The target is PqqD from Synechococcales, a small protein involved in making the coenzyme PQQ.

Target sequence: MSFQRLMTSSTKRFKQHHHAVCTELDGEVALFQSKTCDYLVLNETGSAIWKVLKAQPTLPEICKHLQDEYEVAPDECKLSVEAWLEAALEKNVIVVVDD

The site is formed mainly by β-strands and the adjoining loops. The binder, a 69-residue miniprotein, meets it with two helices and parts of its loops.

Starting binder sequence: QNSENGFAIPEGITIEEAEFKIKDYEKARDSLIERVKNGDEIAKKILRRFIKIIYDYKFKLKQLKLANQ

Backbone model:
Amino acid sequence: MSFQRLMTSSTKRFKQHHHAVCTELDGEVALFQSKTCDYLVLNETGSAIWKVLKAQPTLPEICKHLQDEYEVAPDECKLSVEAWLEAALEKNVIVVVDD
Amino acid sequence: QNSENGFAIPEGITIEEAEFKIKDYEKARDSLIERVKNGDEIAKKILRRFIKIIYDYKFKLKQLKLANQ
Repeated sequence: MSFQRLMTSSTKRFKQHHHAVCTELDGEVALFQSKTCDYLVLNETGSAIWKVLKAQPTLPEICKHLQDEYEVAPDECKLSVEAWLEAALEKNVIVVVDD
Repeated sequence: QNSENGFAIPEGITIEEAEFKIKDYEKARDSLIERVKNGDEIAKKILRRFIKIIYDYKFKLKQLKLANQ
């Protein structure tokens, strides 16, 4: 079992990093990590995921939200969300919620 | 009550939380100023938004401090 599968298991919850500040540009989220001083602009899908993180969701809850709003197959949605979460963890813009 | 940029100041925010956010947004503003000086047009759009957000947070912080007297 890979380390990444442990980090993205269905029981883990994710939240926005408290040093990741943001705004919106033409419907897309712009993020700035105040500790690393890097910024990025998310596409429409990434912006939707970012906004859902305010509810501190699990991976399945993120996928359900996206499937409710978009025409996407469940397996495709899961792979896309996993990839997004892994990249966001690497960039320190999100964290895993501890109990 | 929500700001037009889609990221409203949380209802019930504390003074400490508002001060924390202001510090982070100000760090972002200062870094973005340097990027704009170097010709980064995307940074310029973000900078304008962060300047407005800082103003809104400072206004909220002032109101919170007055209510706490």

On the target, the strands expose V21, C22, T23, L25, A30, F32 and Y39, a largely nonpolar surface with the acidic E24 and D38 alongside. The loops add H18, H19 and S34. The structures and binding effects described here may be plausible, but all are computed and none is measured.

Each mutant is compared with the working design, meaning the best design up to that point. Mutations always refer to binder residues.

## Mutant 1: A28→F

Assuming the binder acquires A28→F, the complex with the target is predicted to be far less stable. A28, in the first helix, rests its methyl group against target F32. With phenylalanine there, no reliable binding arrangement emerges. Aromatic rings often pair well, but only when there is room, and the likely explanation is that the helix lies too close to the target to admit one. A28 stays.

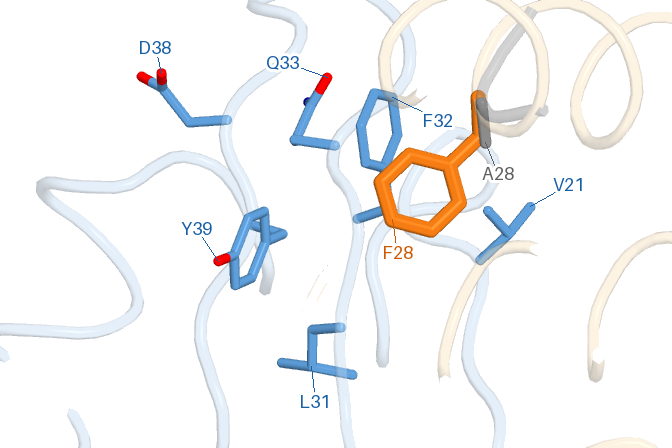
A28→F laid onto the earlier design's pose, with the old side chain in gray, the new one in orange and target residues, including V21, F32 and Y39, in blue. In every panel, a dashed line is a polar contact in that particular model; the discussion ignores those that don't recur across predictions.

## Mutant 2: D24→N

The D24→N variant is thought to leave this binder much less able to bind the target. D24, also in the first helix, hydrogen-bonds to target H19 and S34. The mutant cannot be placed on the target with confidence. Asparagine has nearly the same shape as aspartate but replaces a charged oxygen with an NH2 donor, which suggests that these partners prefer a carboxylate acceptor. The mutation is dropped.

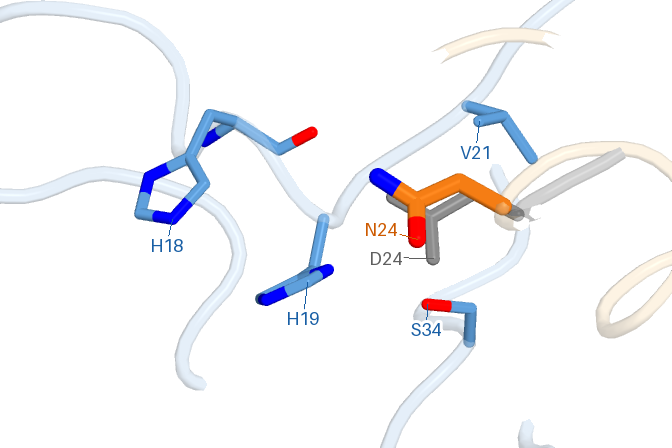
D24→N laid onto the earlier design's pose, near target H18, H19, V21 and S34.

## Mutant 3: F50→Y

With F50→Y in place, the binder appears in the prediction to fall far short of the working design. F50 extends from the second helix onto target V21, C22, T23 and F32. Tyrosine adds only a hydroxyl, yet the model no longer settles on a pose. That group may lack either space or a hydrogen-bond partner in this mostly nonpolar patch. F50 is retained.

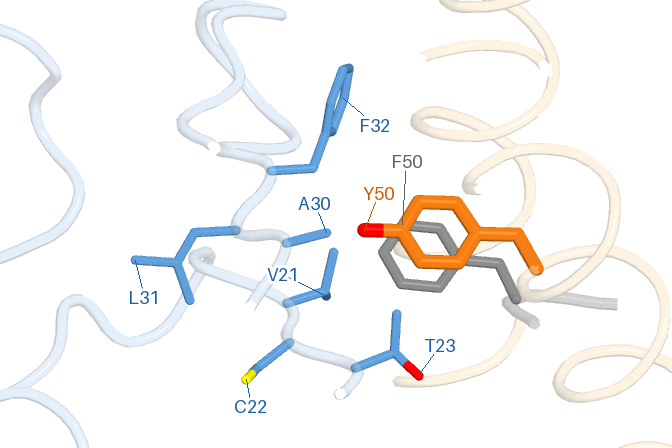
F50→Y with target V21, C22, T23, A30, L31 and F32.

## Mutant 4: R35→E

If the binder takes on R35→E, the complex is expected to be less stable. R35, in the first helix, forms a salt bridge with target D38, hydrogen-bonds to the backbone of target C37 and leans on target Y39. The glutamate mutant has no dependable pose. Charge reversal probably turns the attraction to D38 into repulsion, besides removing a hydrogen-bond donor. The working design keeps R35.

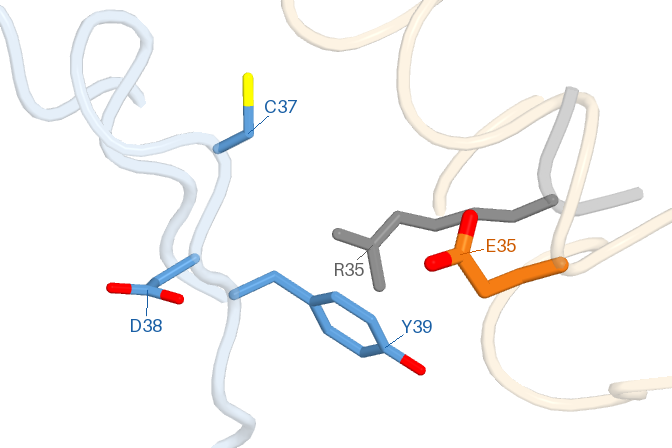
R35→E beside target C37, D38 and Y39.

## Mutant 5: N5→F

The N5→F variant is predicted to leave the binder about as able to bind as before. N5 lies in the N-terminal loop and only brushes target T23 and E24, while phenylalanine finds no lasting contact at all. A hydrophobic side chain generally helps only when it has a surface to bury itself against. The mutation is not adopted.

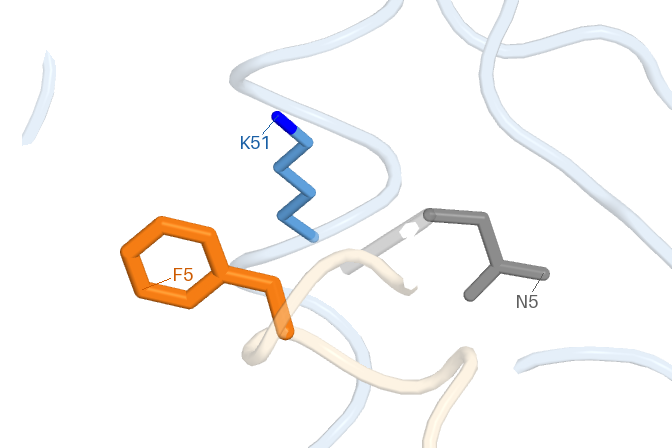
N5→F, with the old binder laid onto the new pose and target K51 shown.

## Mutant 6: F50→A

Carrying F50→A, the modelled binder underperforms the working design by a wide margin. Alanine removes the ring that covers target V21, C22, T23 and F32, and no trustworthy pose remains. A methyl group presumably leaves that space unfilled. Taken with the tyrosine result, this suggests that the patch needs both bulk and a nonpolar tip. F50 stays.

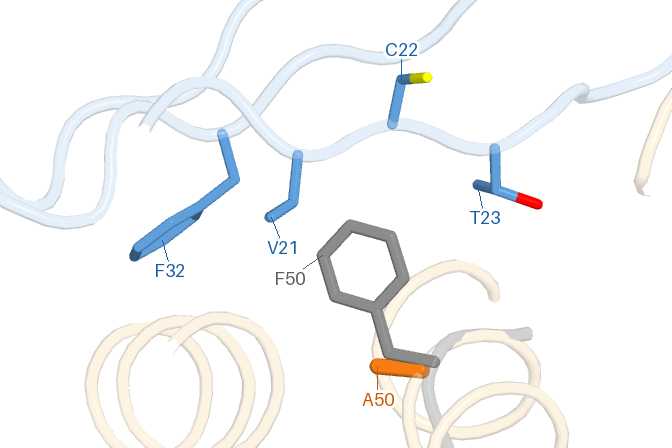
F50→A laid onto the earlier design's pose, facing target V21, C22, T23 and F32.

## Mutant 7: A28→I

Should the binder acquire A28→I, the computed complex becomes much less stable. Alanine's contact with target F32 gives way to an undetermined binding arrangement. Isoleucine is smaller than phenylalanine, but it branches next to the backbone, where space seems scarce. The two substitutions together point to crowding, whether the added bulk is aromatic or aliphatic. The mutation is set aside.

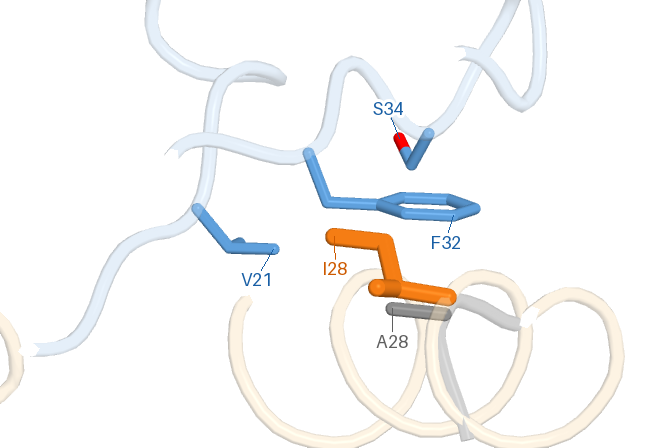
A28→I laid onto the earlier design's pose, near target V21, F32 and S34.

## Mutant 8: S31→F

The S31→F variant is thought to make the binder better able to bind the target. S31, about a helical turn beyond A28, touches only target F32. Phenylalanine keeps that contact and reaches target C37 and Y39 as well.

Its neighbors adjust: binder L32 shifts from target F32 to Y39, binder R35 loses its hydrogen bond to the target C37 backbone, and binder I46 leaves target L25. The longer reach may outweigh these losses, though this does not show that a ring is required. S31→F enters the working design.

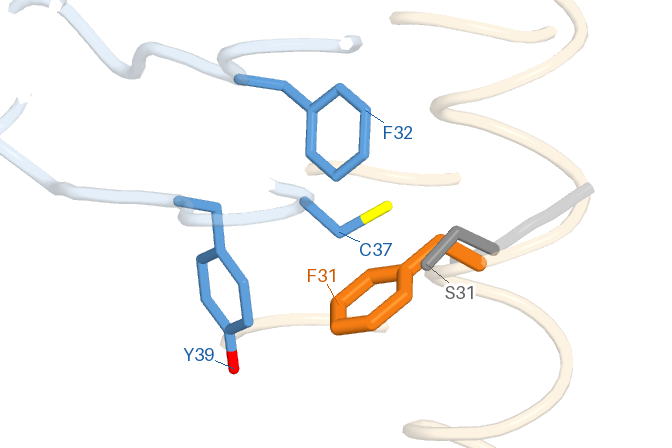
S31→F with target F32, C37 and Y39.

## Mutant 9: Y25→S

With Y25→S in place, the binder is predicted to underperform the working design. Y25, in the first helix, lies against target V21 and hydrogen-bonds to the backbone of target C22. Serine loses that bond and only grazes V21. It also has a hydroxyl, but apparently cannot reach the strand without tyrosine's ring as a spacer. Y25 is kept.

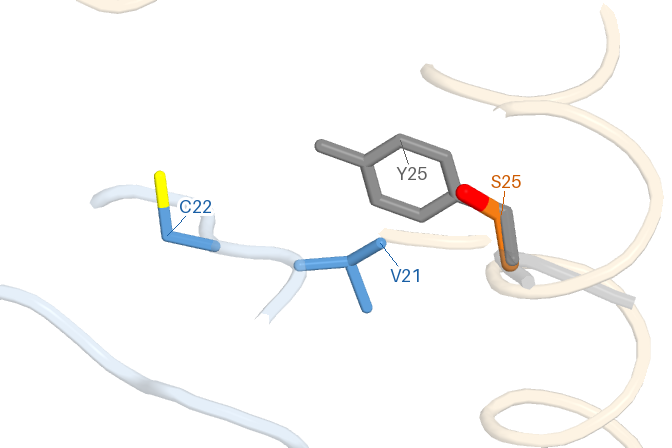
Y25→S near target V21 and C22.

## Mutant 10: D24→E

Assuming the binder acquires D24→E, the modelled complex is more stable. Glutamate preserves the charge and the hydrogen bonds to target H19 and S34. It still rests on H19, but loses aspartate's packing against target V21 and S34, and binder F31 slips off target Y39. The contacts alone do not explain the gain, although the extra methylene may allow better hydrogen-bond geometry. D24→E is carried forward with S31→F.

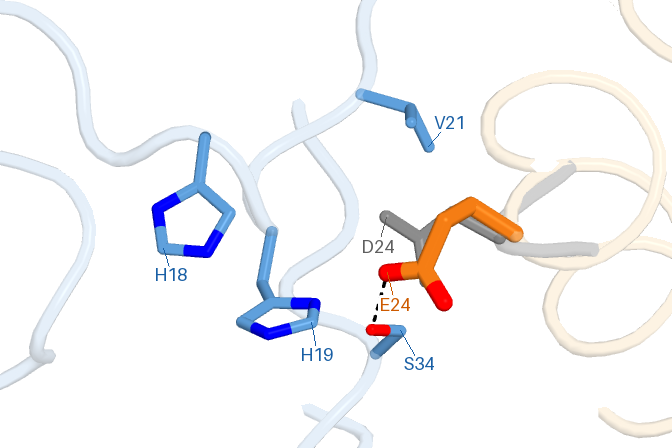
D24→E among target H18, H19, V21 and S34.

## Mutant 11: F50→W

The F50→W variant is expected to leave the binder far less able to bind. Tryptophan still meets target V21, T23 and F32, but exchanges target C22 for L31, while binder R35 gains contact with target Y39. Nothing in these contacts clearly accounts for so large a decline. The broader indole may fit poorly in a space that, judging by all the substitutions here, closely matches phenylalanine. F50 remains.

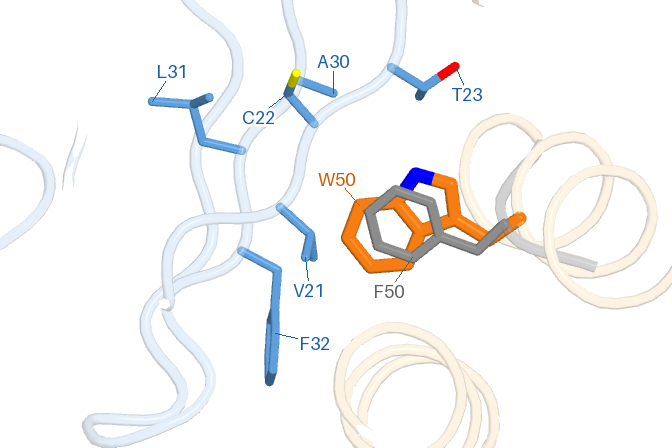
F50→W with target V21, C22, T23, A30, L31 and F32.

## Mutant 12: E24→N

With E24→N, the binder appears in the model to trail the working design badly. Binder E24 hydrogen-bonds to target H19 and S34, whereas the asparagine mutant yields no convincing pose. This mutation both shortens the side chain and removes its charge. Since aspartate is equally short and makes those bonds, loss of the carboxylate is the likelier cause. The glutamate stays.

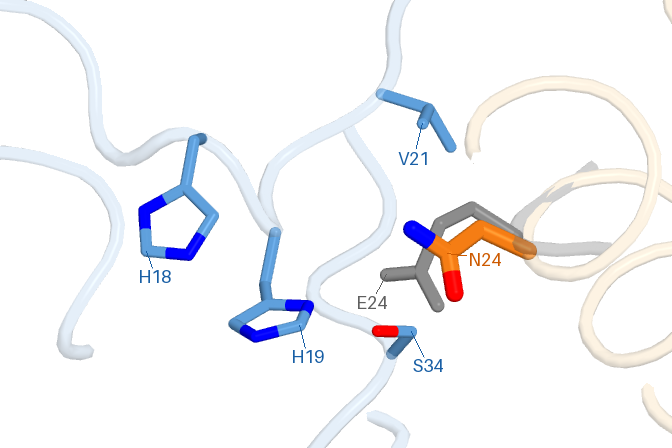
E24→N laid onto the earlier design's pose, near target H18, H19, V21 and S34.

## Mutant 13: F31→D

If the binder acquires F31→D, the complex is predicted to be about as stable as before. Aspartate touches target F32 and C37, just as phenylalanine does. Binder L32 returns from target Y39 to F32, and binder R35 regains its bond to the target C37 backbone. Binder K27, however, loses a hydrogen bond to the target S34 backbone and sits near the like-charged target K35.

These changes may roughly cancel. Position 31 seems not to require an aromatic ring, and what both residues offer over serine is contact with C37. The working design retains F31.

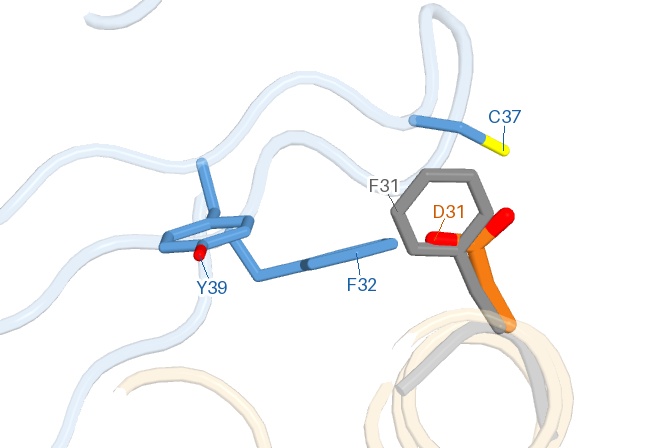
F31→D beside target F32, C37 and Y39.

## Mutant 14: A28→G

The A28→G variant is thought to leave the binder better able to bind the target. Without the methyl group, position 28 hardly touches target F32. Further along, binder F31 meets target D38, binder R35 recovers the salt bridge to D38 seen in the starting design, and binder D40 settles against target Y39. In exchange, binder G6 and K27 lose hydrogen bonds to target K54 and the target S34 backbone, respectively, and binder F7 leaves target E24.

Glycine usually costs a helix some stability, but here it may let the helix seat more comfortably, consistent with the results for phenylalanine and isoleucine. A28→G joins the working design.

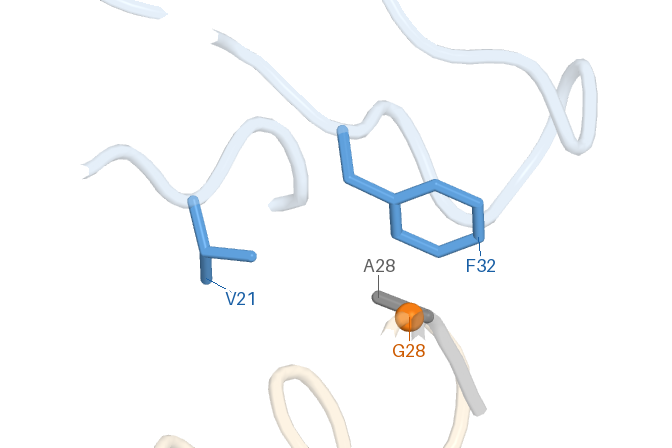
A28→G opposite target V21 and F32.

## Mutant 15: E24→N

With E24→N introduced on the G28 background, the binder is predicted to fall well below the working design. Glutamate here hydrogen-bonds to target H19 and S34 and packs against target V21. Asparagine gives these up and merely skims target S34 and K35.

The disturbance spreads: binder F31 and R35 lose their interactions with target D38, and binder D40 no longer packs against target Y39, although R35 now does. The carboxylate may therefore help position the whole helix. Binder E24 is retained.

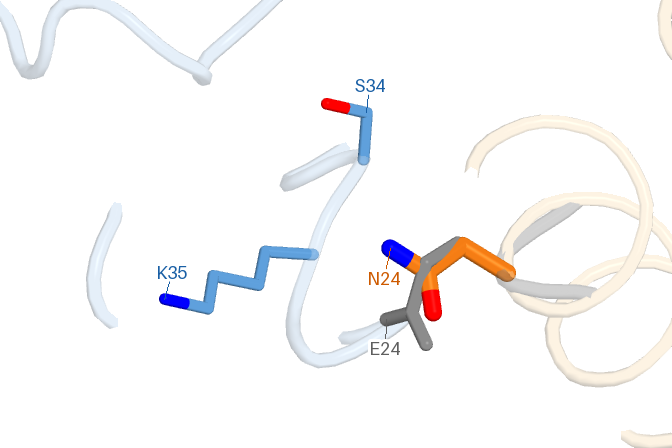
E24→N, with the old binder laid onto the new pose, near target S34 and K35.

## Mutant 16: K27→M

Assuming the binder acquires K27→M, the computed stability of the complex is about unchanged. K27, in the first helix, makes only glancing contact with target F32 and S34, whereas methionine rests on S34. Binder F7 and E24 regain packing against target E24 and H19, respectively, while binder R49 leaves target L25. This position seems peripheral enough to accept either a charged or a nonpolar chain. The mutation is not adopted.

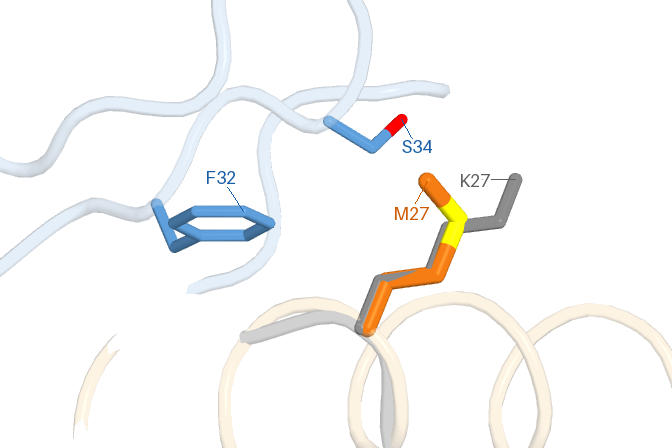
K27→M near target F32 and S34.

## The final design and what the target favors

The best design overall combines D24→E, A28→G and S31→F. It is predicted to bind far better than the starting design, with a confidently modelled interface.

Final binder sequence: QNSENGFAIPEGITIEEAEFKIKEYEKGRDFLIERVKNGDEIAKKILRRFIKIIYDYKFKLKQLKLANQ

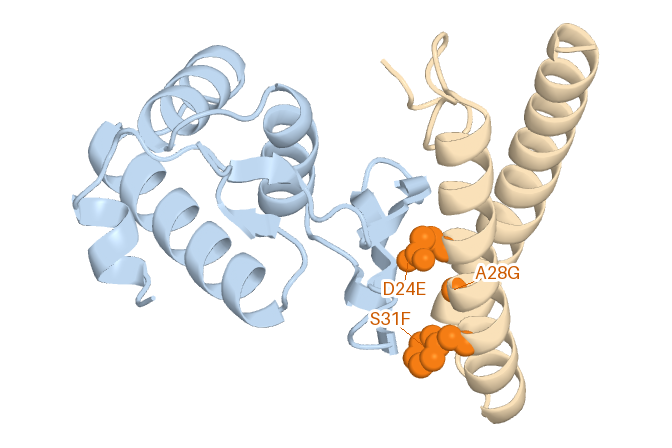
The whole final complex, with the target in pale blue, the binder in pale orange and the side chains that differ from the start as orange spheres.

The predictions favor a nonpolar center with well-placed polar groups around it. At binder position 50, phenylalanine suits the patch formed by target V21, T23 and F32, where alanine, tyrosine and tryptophan all fare much worse. Position 25 favors tyrosine over serine, probably because it both covers target V21 and reaches the target C22 backbone. Position 24 calls for a carboxylate facing target H19 and S34, preferably glutamate, and position 35 favors arginine opposite target D38.

Near target F32, position 28 does best with glycine, while position 31 accepts phenylalanine or aspartate, each reaching target C37. Positions 5 and 27 appear indifferent to the substitutions tried. Binder F20 on target H18 and H19, and binder L32, D40, I42 and I46 around target Y39, also form part of the interface, but their preferences are untested.

The changes the predictions most discourage are added bulk at 28, asparagine at 24, a negative charge at 35, a short side chain at 25 and the tested departures from phenylalanine at 50.